# Minibinder design against a bacterial DinB-like domain-containing protein

Target sequence: MTQRQADEFLFRIDQLTVDHKPSFGKMNVHQMVCHCTDFFRMAKGTKKAKEYGVVNQDTIKSLAKAGKPTPTPKGFGQVEGDGTKPTDFEKDRGILKDSLLEFSKLPIDFDFAPHPYFGEMKYSAWTSLAAYHMNHHLEQFNV

Starting binder: SEMAELLAELTDEEQEEFLKIVFKVFPRMFGDLFAPEEISPEARAEFFRRVLARLREFVERVRRRRQ

In silico complex, binder last:
């Protein structure tokens, strides 16, 4: 992620207010802020995702056959997952900004944690995924 | 997993190239991956099946390029 990209994201994050409404999805703006912070923690390995959709296929088939709900992978989900819960909006937004800025300064040879679905990814892949993810959620809230 | 093994065959630049294809083809669903309450387990499984199929094709193209 270039410093220019990071600065643009920081500016867009500053436009968020506690009253922003999503164009799509189930998270409120505060939950989205905490969710995005958890992405950067996952990349560095300081918060590990418990489950992202690696569910035993035989288990899924058995539950579906019995007419029972299939398990939803929880990961860093804000409602049912291990996502960092909202506390104070200004504080949590500040933590997101700090996390993004820190991520943007990681060296090209940084030892990223394995992605729960993709496994080992290198610098350009991680930074492209980070920019995509951040942009997706900022667009979700029209900033 | 097959996803991880195939991705590990790619260079950093090739991994980025592949991810940009996925972003273009699935512009919303990939973003929702990290918020699992946003998609059903069935839709998630379908998404990953489609991504894996594209990764298989992409890796084959890369293998041919290296020859």

All structures and binding effects described here were computed, not measured.

## Helix 4 and the preceding loop

The first design put arginine in place of the binder's Phe48, a helix 4 residue that lay against the target's Tyr117. Predicted binding resembled that of the incumbent, the best design so far, and the starting binder stayed. Arginine also rested on Tyr117, suggesting that its long carbon stem could stand in for a ring.

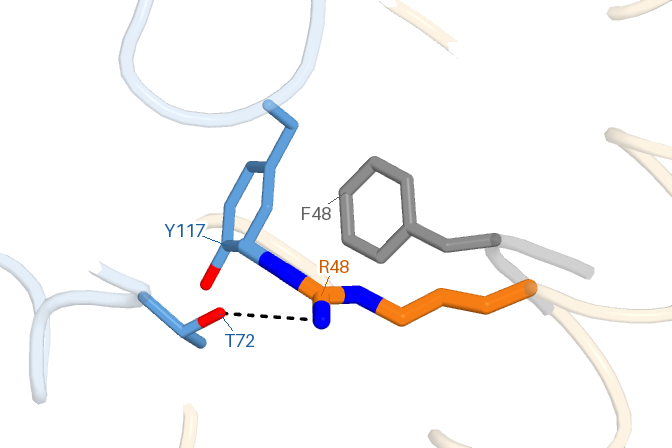
Arginine (orange) in place of binder Phe48 (gray), with target residues Thr72 and Tyr117 (blue). The close-ups each come from a single predicted structure, whose polar contacts are dashed; the text follows the consensus of the predictions, so the two can differ.

Next came tyrosine in place of Pro36, a binder loop residue nestled against the target's Pro73, Lys74 and Gly77. Per the model, binding moved downward. Tyrosine kept Lys74 and reached the target's Glu80 but left Pro73 and Gly77, and the binder's Glu37 lost a backbone hydrogen bond to target Gln78. Proline's compact, rigid ring probably suited this turn better.

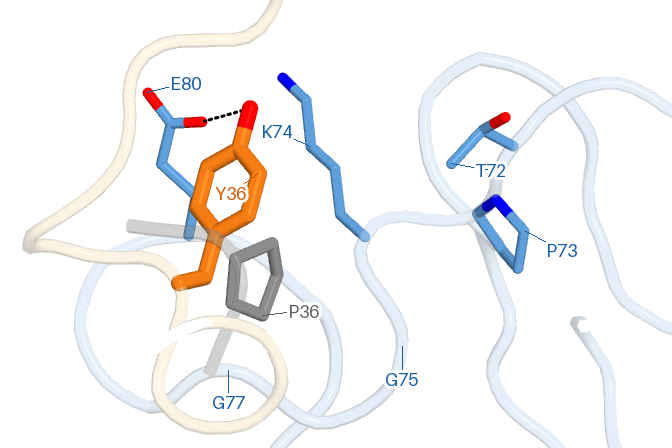
Tyrosine in place of binder Pro36, with target Pro73, Lys74, Gly77 and Glu80.

Methionine in place of Pro36 changed the same contact with target Pro73, Lys74 and Gly77. It weakened the predicted interaction. Methionine found no stable partner, and the binder's Asp32 lost its hydrogen bond to target His136. With a flexible side chain faring poorly as well as an aromatic one, proline's hold on the loop's shape seemed important.

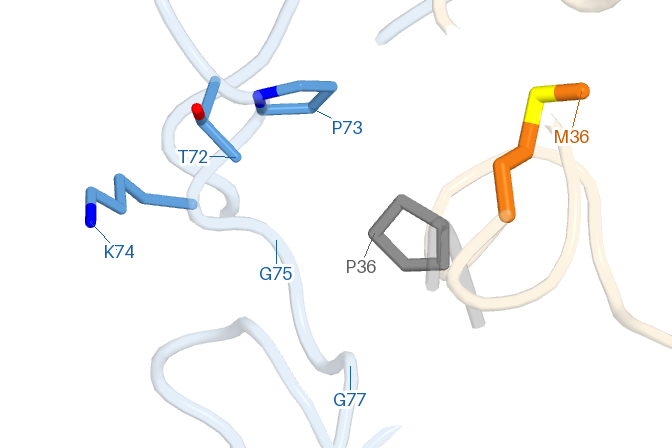
Methionine in place of binder Pro36, with target Pro73, Lys74 and Gly77.

## Contacts from helix 2 to helix 4

On binder helix 2, glutamate went in place of Asp12, which touched the target's Lys122 and Ser124 and hydrogen-bonded to the Ser124 side chain and the backbone of Ser124 and Ala125. The computed outcome was an improvement, and this design became the incumbent. Glutamate kept all but the Ala125 bond, while the binder's Glu42 and Phe48 newly reached target Ile60 and Val54, respectively. Exposed backbone NH groups at the start of a helix suit a carboxylate, and the longer side chain may have served this one while letting the binder settle differently.

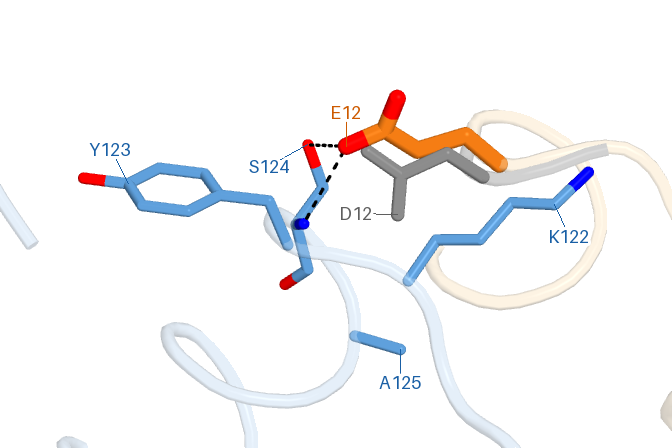
Glutamate in place of binder Asp12, with target Lys122, Ser124 and Ala125.

The following design had tryptophan in place of the binder's Phe48, which now touched target Val54 and Tyr117. Its modelled binding was about level with that of the incumbent, which was retained. Tryptophan kept Tyr117 and traded Val54 for the target's Phe118, so the larger ring apparently exchanged contacts without net benefit.

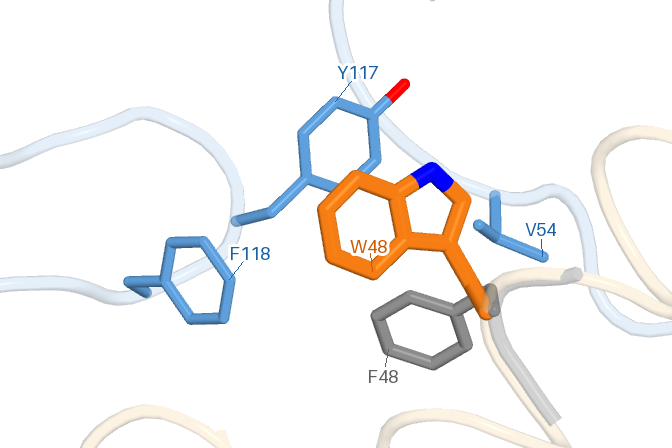
Tryptophan in place of binder Phe48, with target Val54, Tyr117 and Phe118.

Leucine was then put in place of Phe34, a binder loop residue lying against the target's His115, Pro116 and Tyr117. Predicted binding fell relative to the incumbent. Leucine turned to the target's Phe39 and Met42, and the binder's Arg44 gained a contact with target Pro73 while its Glu42 left target Ile60. In this setting, the new hydrophobic contacts seemingly did not repay those given up.

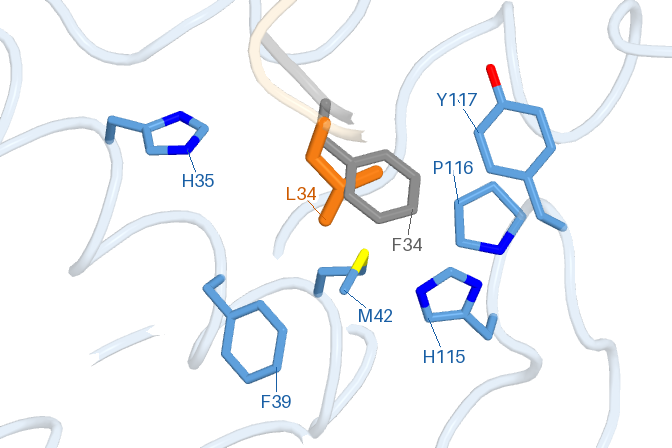
Leucine in place of binder Phe34, with target Phe39, Met42, His115, Pro116 and Tyr117.

Glycine in place of Asp32 altered a residue on binder helix 3 that hydrogen-bonded to the target's His136. The mutation weakened the modelled interaction. Glycine made no lasting contact, and the binder's Glu38 swapped its bonds to the backbone of target Lys26 and Met27 for one to Gln140. Removing a polar anchor and adding flexibility may have unsettled the neighboring loop.

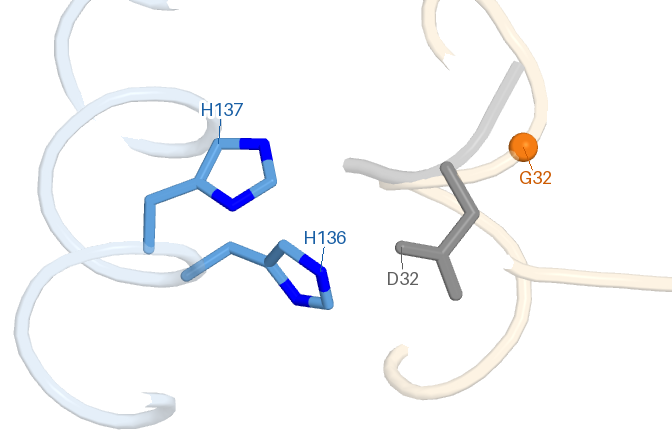
Glycine in place of binder Asp32, with target His136 and His137.

Another design placed tyrosine in place of the binder's Glu12, which touched target Lys122 and hydrogen-bonded to the side chain and backbone of Ser124. The predicted result was a steep decline. The model could not place this binder reliably, so no new contacts could be read. A bulky, neutral ring was probably a poor substitute where aspartate and glutamate had both formed hydrogen bonds.

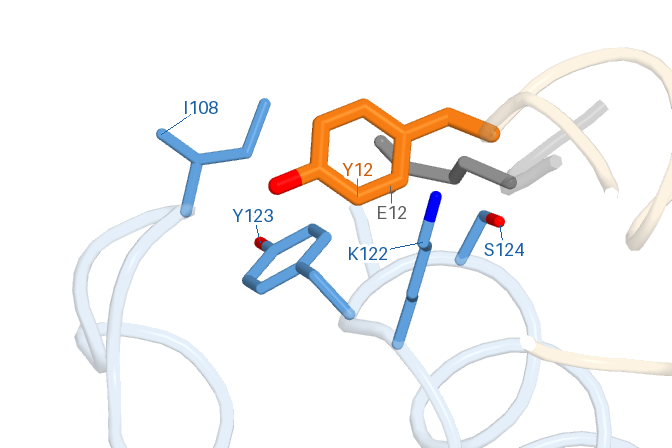
Tyrosine in place of binder Glu12, with target Lys122, Tyr123 and Ser124.

Isoleucine went in place of Arg28 on binder helix 3, which leaned on the target's Phe24 and hydrogen-bonded through its own backbone to target Tyr132. Computed binding trailed the incumbent's by a wide margin. Again no trustworthy arrangement emerged, leaving the cause uncertain. Arginine can lie flat against an aromatic ring, which a short, branched side chain may have been unable to imitate.

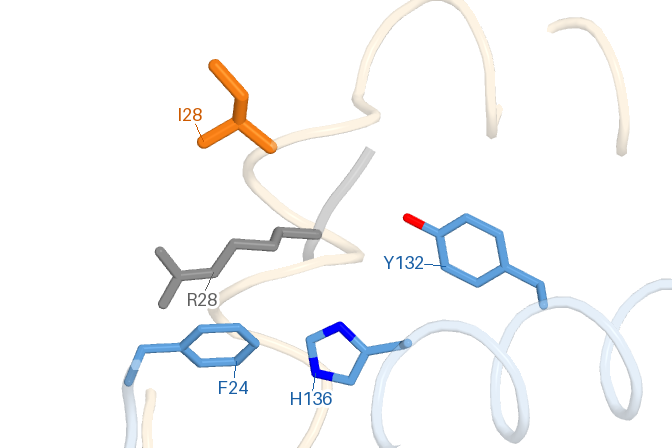
Isoleucine in place of binder Arg28, with target Phe24, Tyr132 and His136.

## Helices 1 and 2

On binder helix 1, methionine was put in place of Leu7, which sat against the target's Phe118 and Met121. Per the model, binding moved upward, and Met7 joined Glu12 in the incumbent. The partners were unchanged, so the contacts did not explain the gain. A flexible, unbranched side chain may simply have fitted this hydrophobic patch more closely.

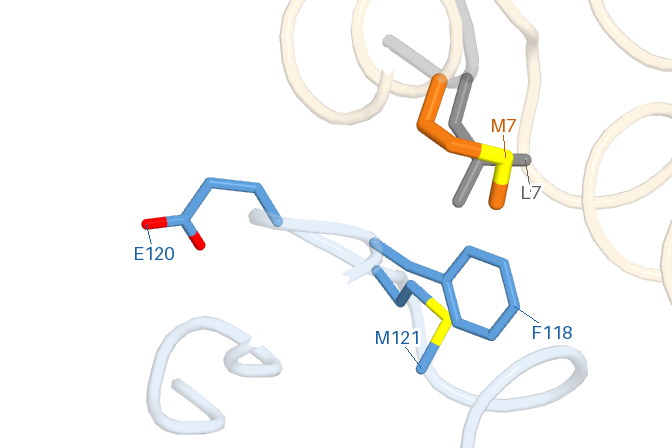
Methionine in place of binder Leu7, with target Phe118 and Met121.

One design combined lysine in place of the binder's Ala4 with aspartate in place of its Gln15. Ala4 had only grazed target residues Tyr117 to Gly119, while Gln15 hydrogen-bonded to the backbone of target Glu120 and Lys122. Together the mutations weakened the predicted interaction. Lys4 formed a salt bridge with the target's Glu51, and Asp15 with its Lys122, but the backbone bonds disappeared and binder Pro36 left target Lys74 and Gly77. Surface salt bridges may have been worth less than what was lost, though neither mutation was tested alone.

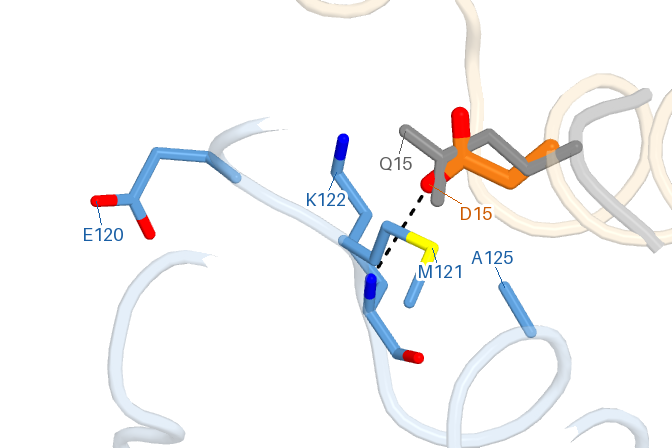
Aspartate in place of binder Gln15, with target Glu120, Met121 and Lys122.

Isoleucine in place of Glu16 changed a binder helix 2 residue that touched the target's Ser124 and hydrogen-bonded to its Ser128. The modelled outcome was a decline. Isoleucine still touched Ser124 but could not bond to Ser128, which likely left that hydroxyl facing a nonpolar neighbor.

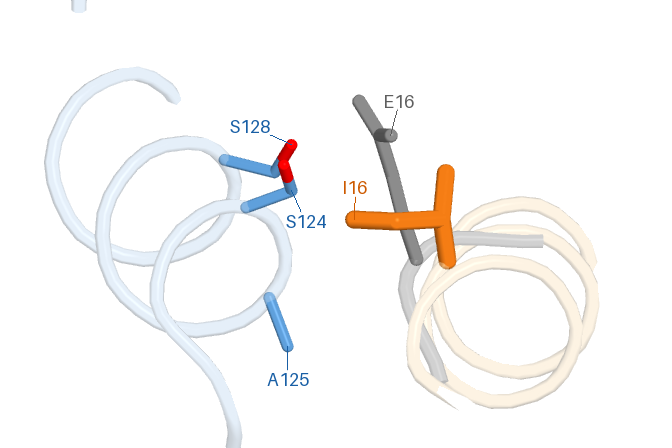
Isoleucine in place of binder Glu16, with target Ser124, Ala125 and Ser128.

## The loop and the surrounding helices

The next design had leucine in place of both Phe34 and Phe48 of the binder. Phe34 then touched the target's Met42, Tyr52 and His115, and Phe48 its Tyr117. Predicted binding surpassed that of the incumbent, and both mutations were carried forward. Leu34 settled among target Phe39, Met42, Phe76 and Tyr117, Leu48 kept Tyr117, and binder Arg44 gained target Pro73.

Leu34 had earlier lowered predicted binding, when it reached neither Phe76 nor Tyr117. A smaller residue at binder position 48 may have helped it seat more fully. However, Met7 had arrived in between and Leu48 was never tried alone, so neither leucine could take sole credit.

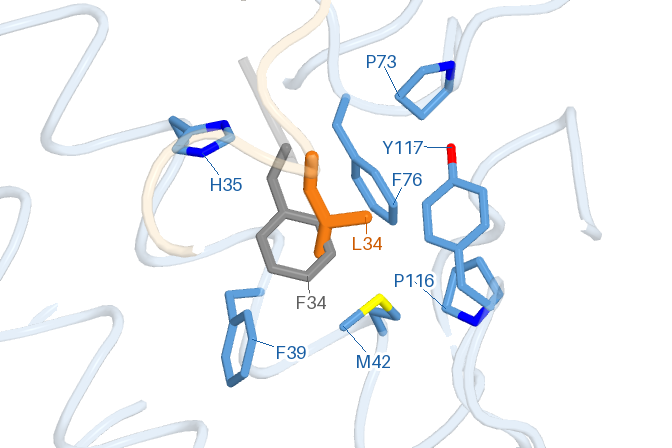
Leucine in place of binder Phe34, with target Phe39, Met42, Phe76 and Tyr117.

Proline in place of the binder's Phe23 was paired with aspartate in place of its Glu37. Phe23, on helix 2, covered the target's Ser128, Leu129 and Tyr132; Glu37, in the loop, touched target Met27 and Val79 and bonded to the Gln78 backbone. Computed binding dropped sharply. Pro23 retained only Tyr132, whereas Asp37 left Met27 but bonded to the target backbone from Gln78 to Glu80. Proline was the likelier cause, since it removed a large hydrophobic surface and tends to break helices, but the mutations were not separated.

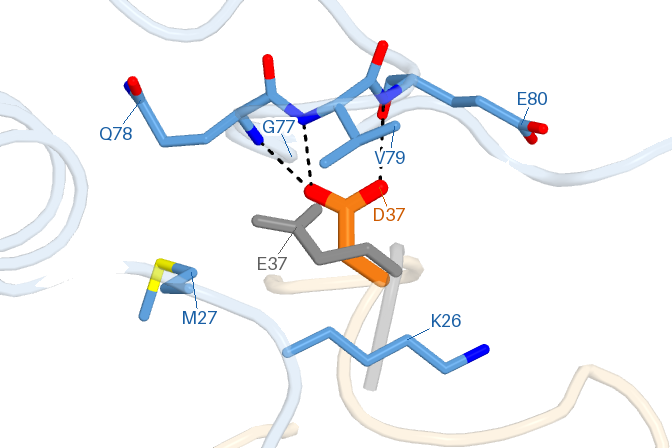
Aspartate in place of binder Glu37, with target Met27, Gly77, Gln78, Val79 and Glu80.

Glycine in place of the binder's Glu38 came with glutamate in place of its Ala45. Glu38, in the loop, lay against target Gly25 and Lys26 and bonded to the backbone of Lys26 and Met27; Ala45, on helix 4, just brushed target Ile60. The pair weakened the predicted interaction. Gly38 made only glancing contact with Lys26, as did Glu45 with target Gln57, and binder Pro36 left target Gly77. Losing the carboxylate's backbone bonds was a plausible cause, though it was not isolated.

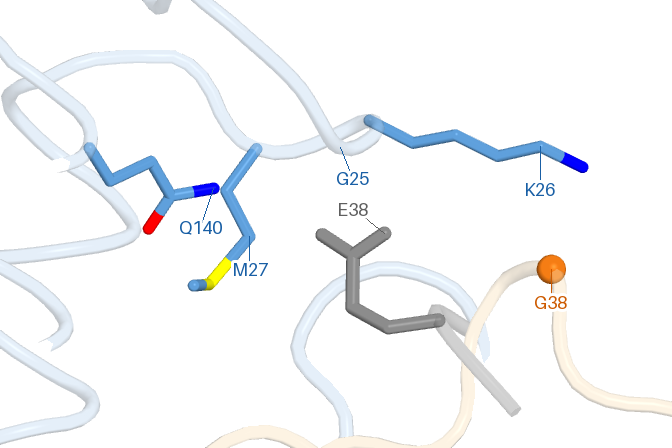
Glycine in place of binder Glu38, with target Gly25, Lys26 and Met27.

Glutamine was put in place of the binder's Glu16, which now hydrogen-bonded to target Ser124 and Ser128. The model showed essentially no change in binding, and glutamate stayed. Glutamine still touched Ser124 but bonded only to Ser128. Set beside the isoleucine design, this suggested that the Ser128 bond mattered more than the charge.

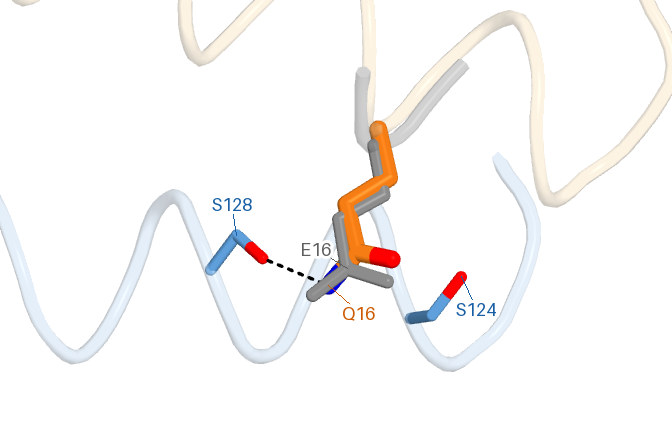
Glutamine in place of binder Glu16, with target Ser124 and Ser128.

## The whole interface

The best design carried Met7, Glu12, Leu34 and Leu48. It was predicted to bind far better than the starting binder, with a confidently modelled interface.

Final binder: SEMAELMAELTEEEQEEFLKIVFKVFPRMFGDLLAPEEISPEARAEFLRRVLARLREFVERVRRRRQ

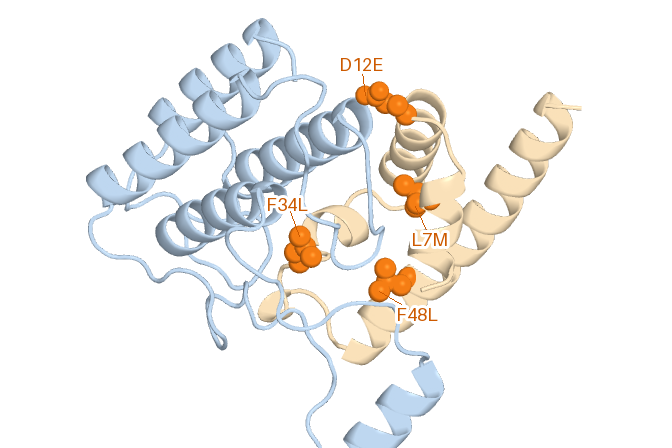
The final complex, with the target pale blue, the binder pale orange and the side chains that differ from the start as orange spheres.

The predictions favored hydrophobic cover for the target's Tyr117, Phe118, Met121, Leu129 and Tyr132, supplied by the binder's Met3, Met7, Leu19, Phe23, Phe30, Leu33, Leu48 and Val51, although most of these were never varied. Methionine was preferred to leucine at binder position 7. Position 48 tolerated varied side chains that reached target Tyr117, while leucine at 34 was favored only alongside Leu48 and Met7.

Around that core, the predictions favored a carboxylate at binder position 12, preferably glutamate, facing target Ser124, and a hydrogen-bonding side chain at 16 facing target Ser128. They also favored keeping the binder's Arg28 on target Phe24, its Asp32 on target His136 and its Pro36 on target Pro73 and Gly77. Paired mutations gave weaker support for keeping binder Gln15, Phe23 and Glu38. The changes to avoid, by these predictions, were a bulky ring at 12, isoleucine at 16 or 28, larger residues at 36, glycine at the polar anchors and, probably, proline within helix 2.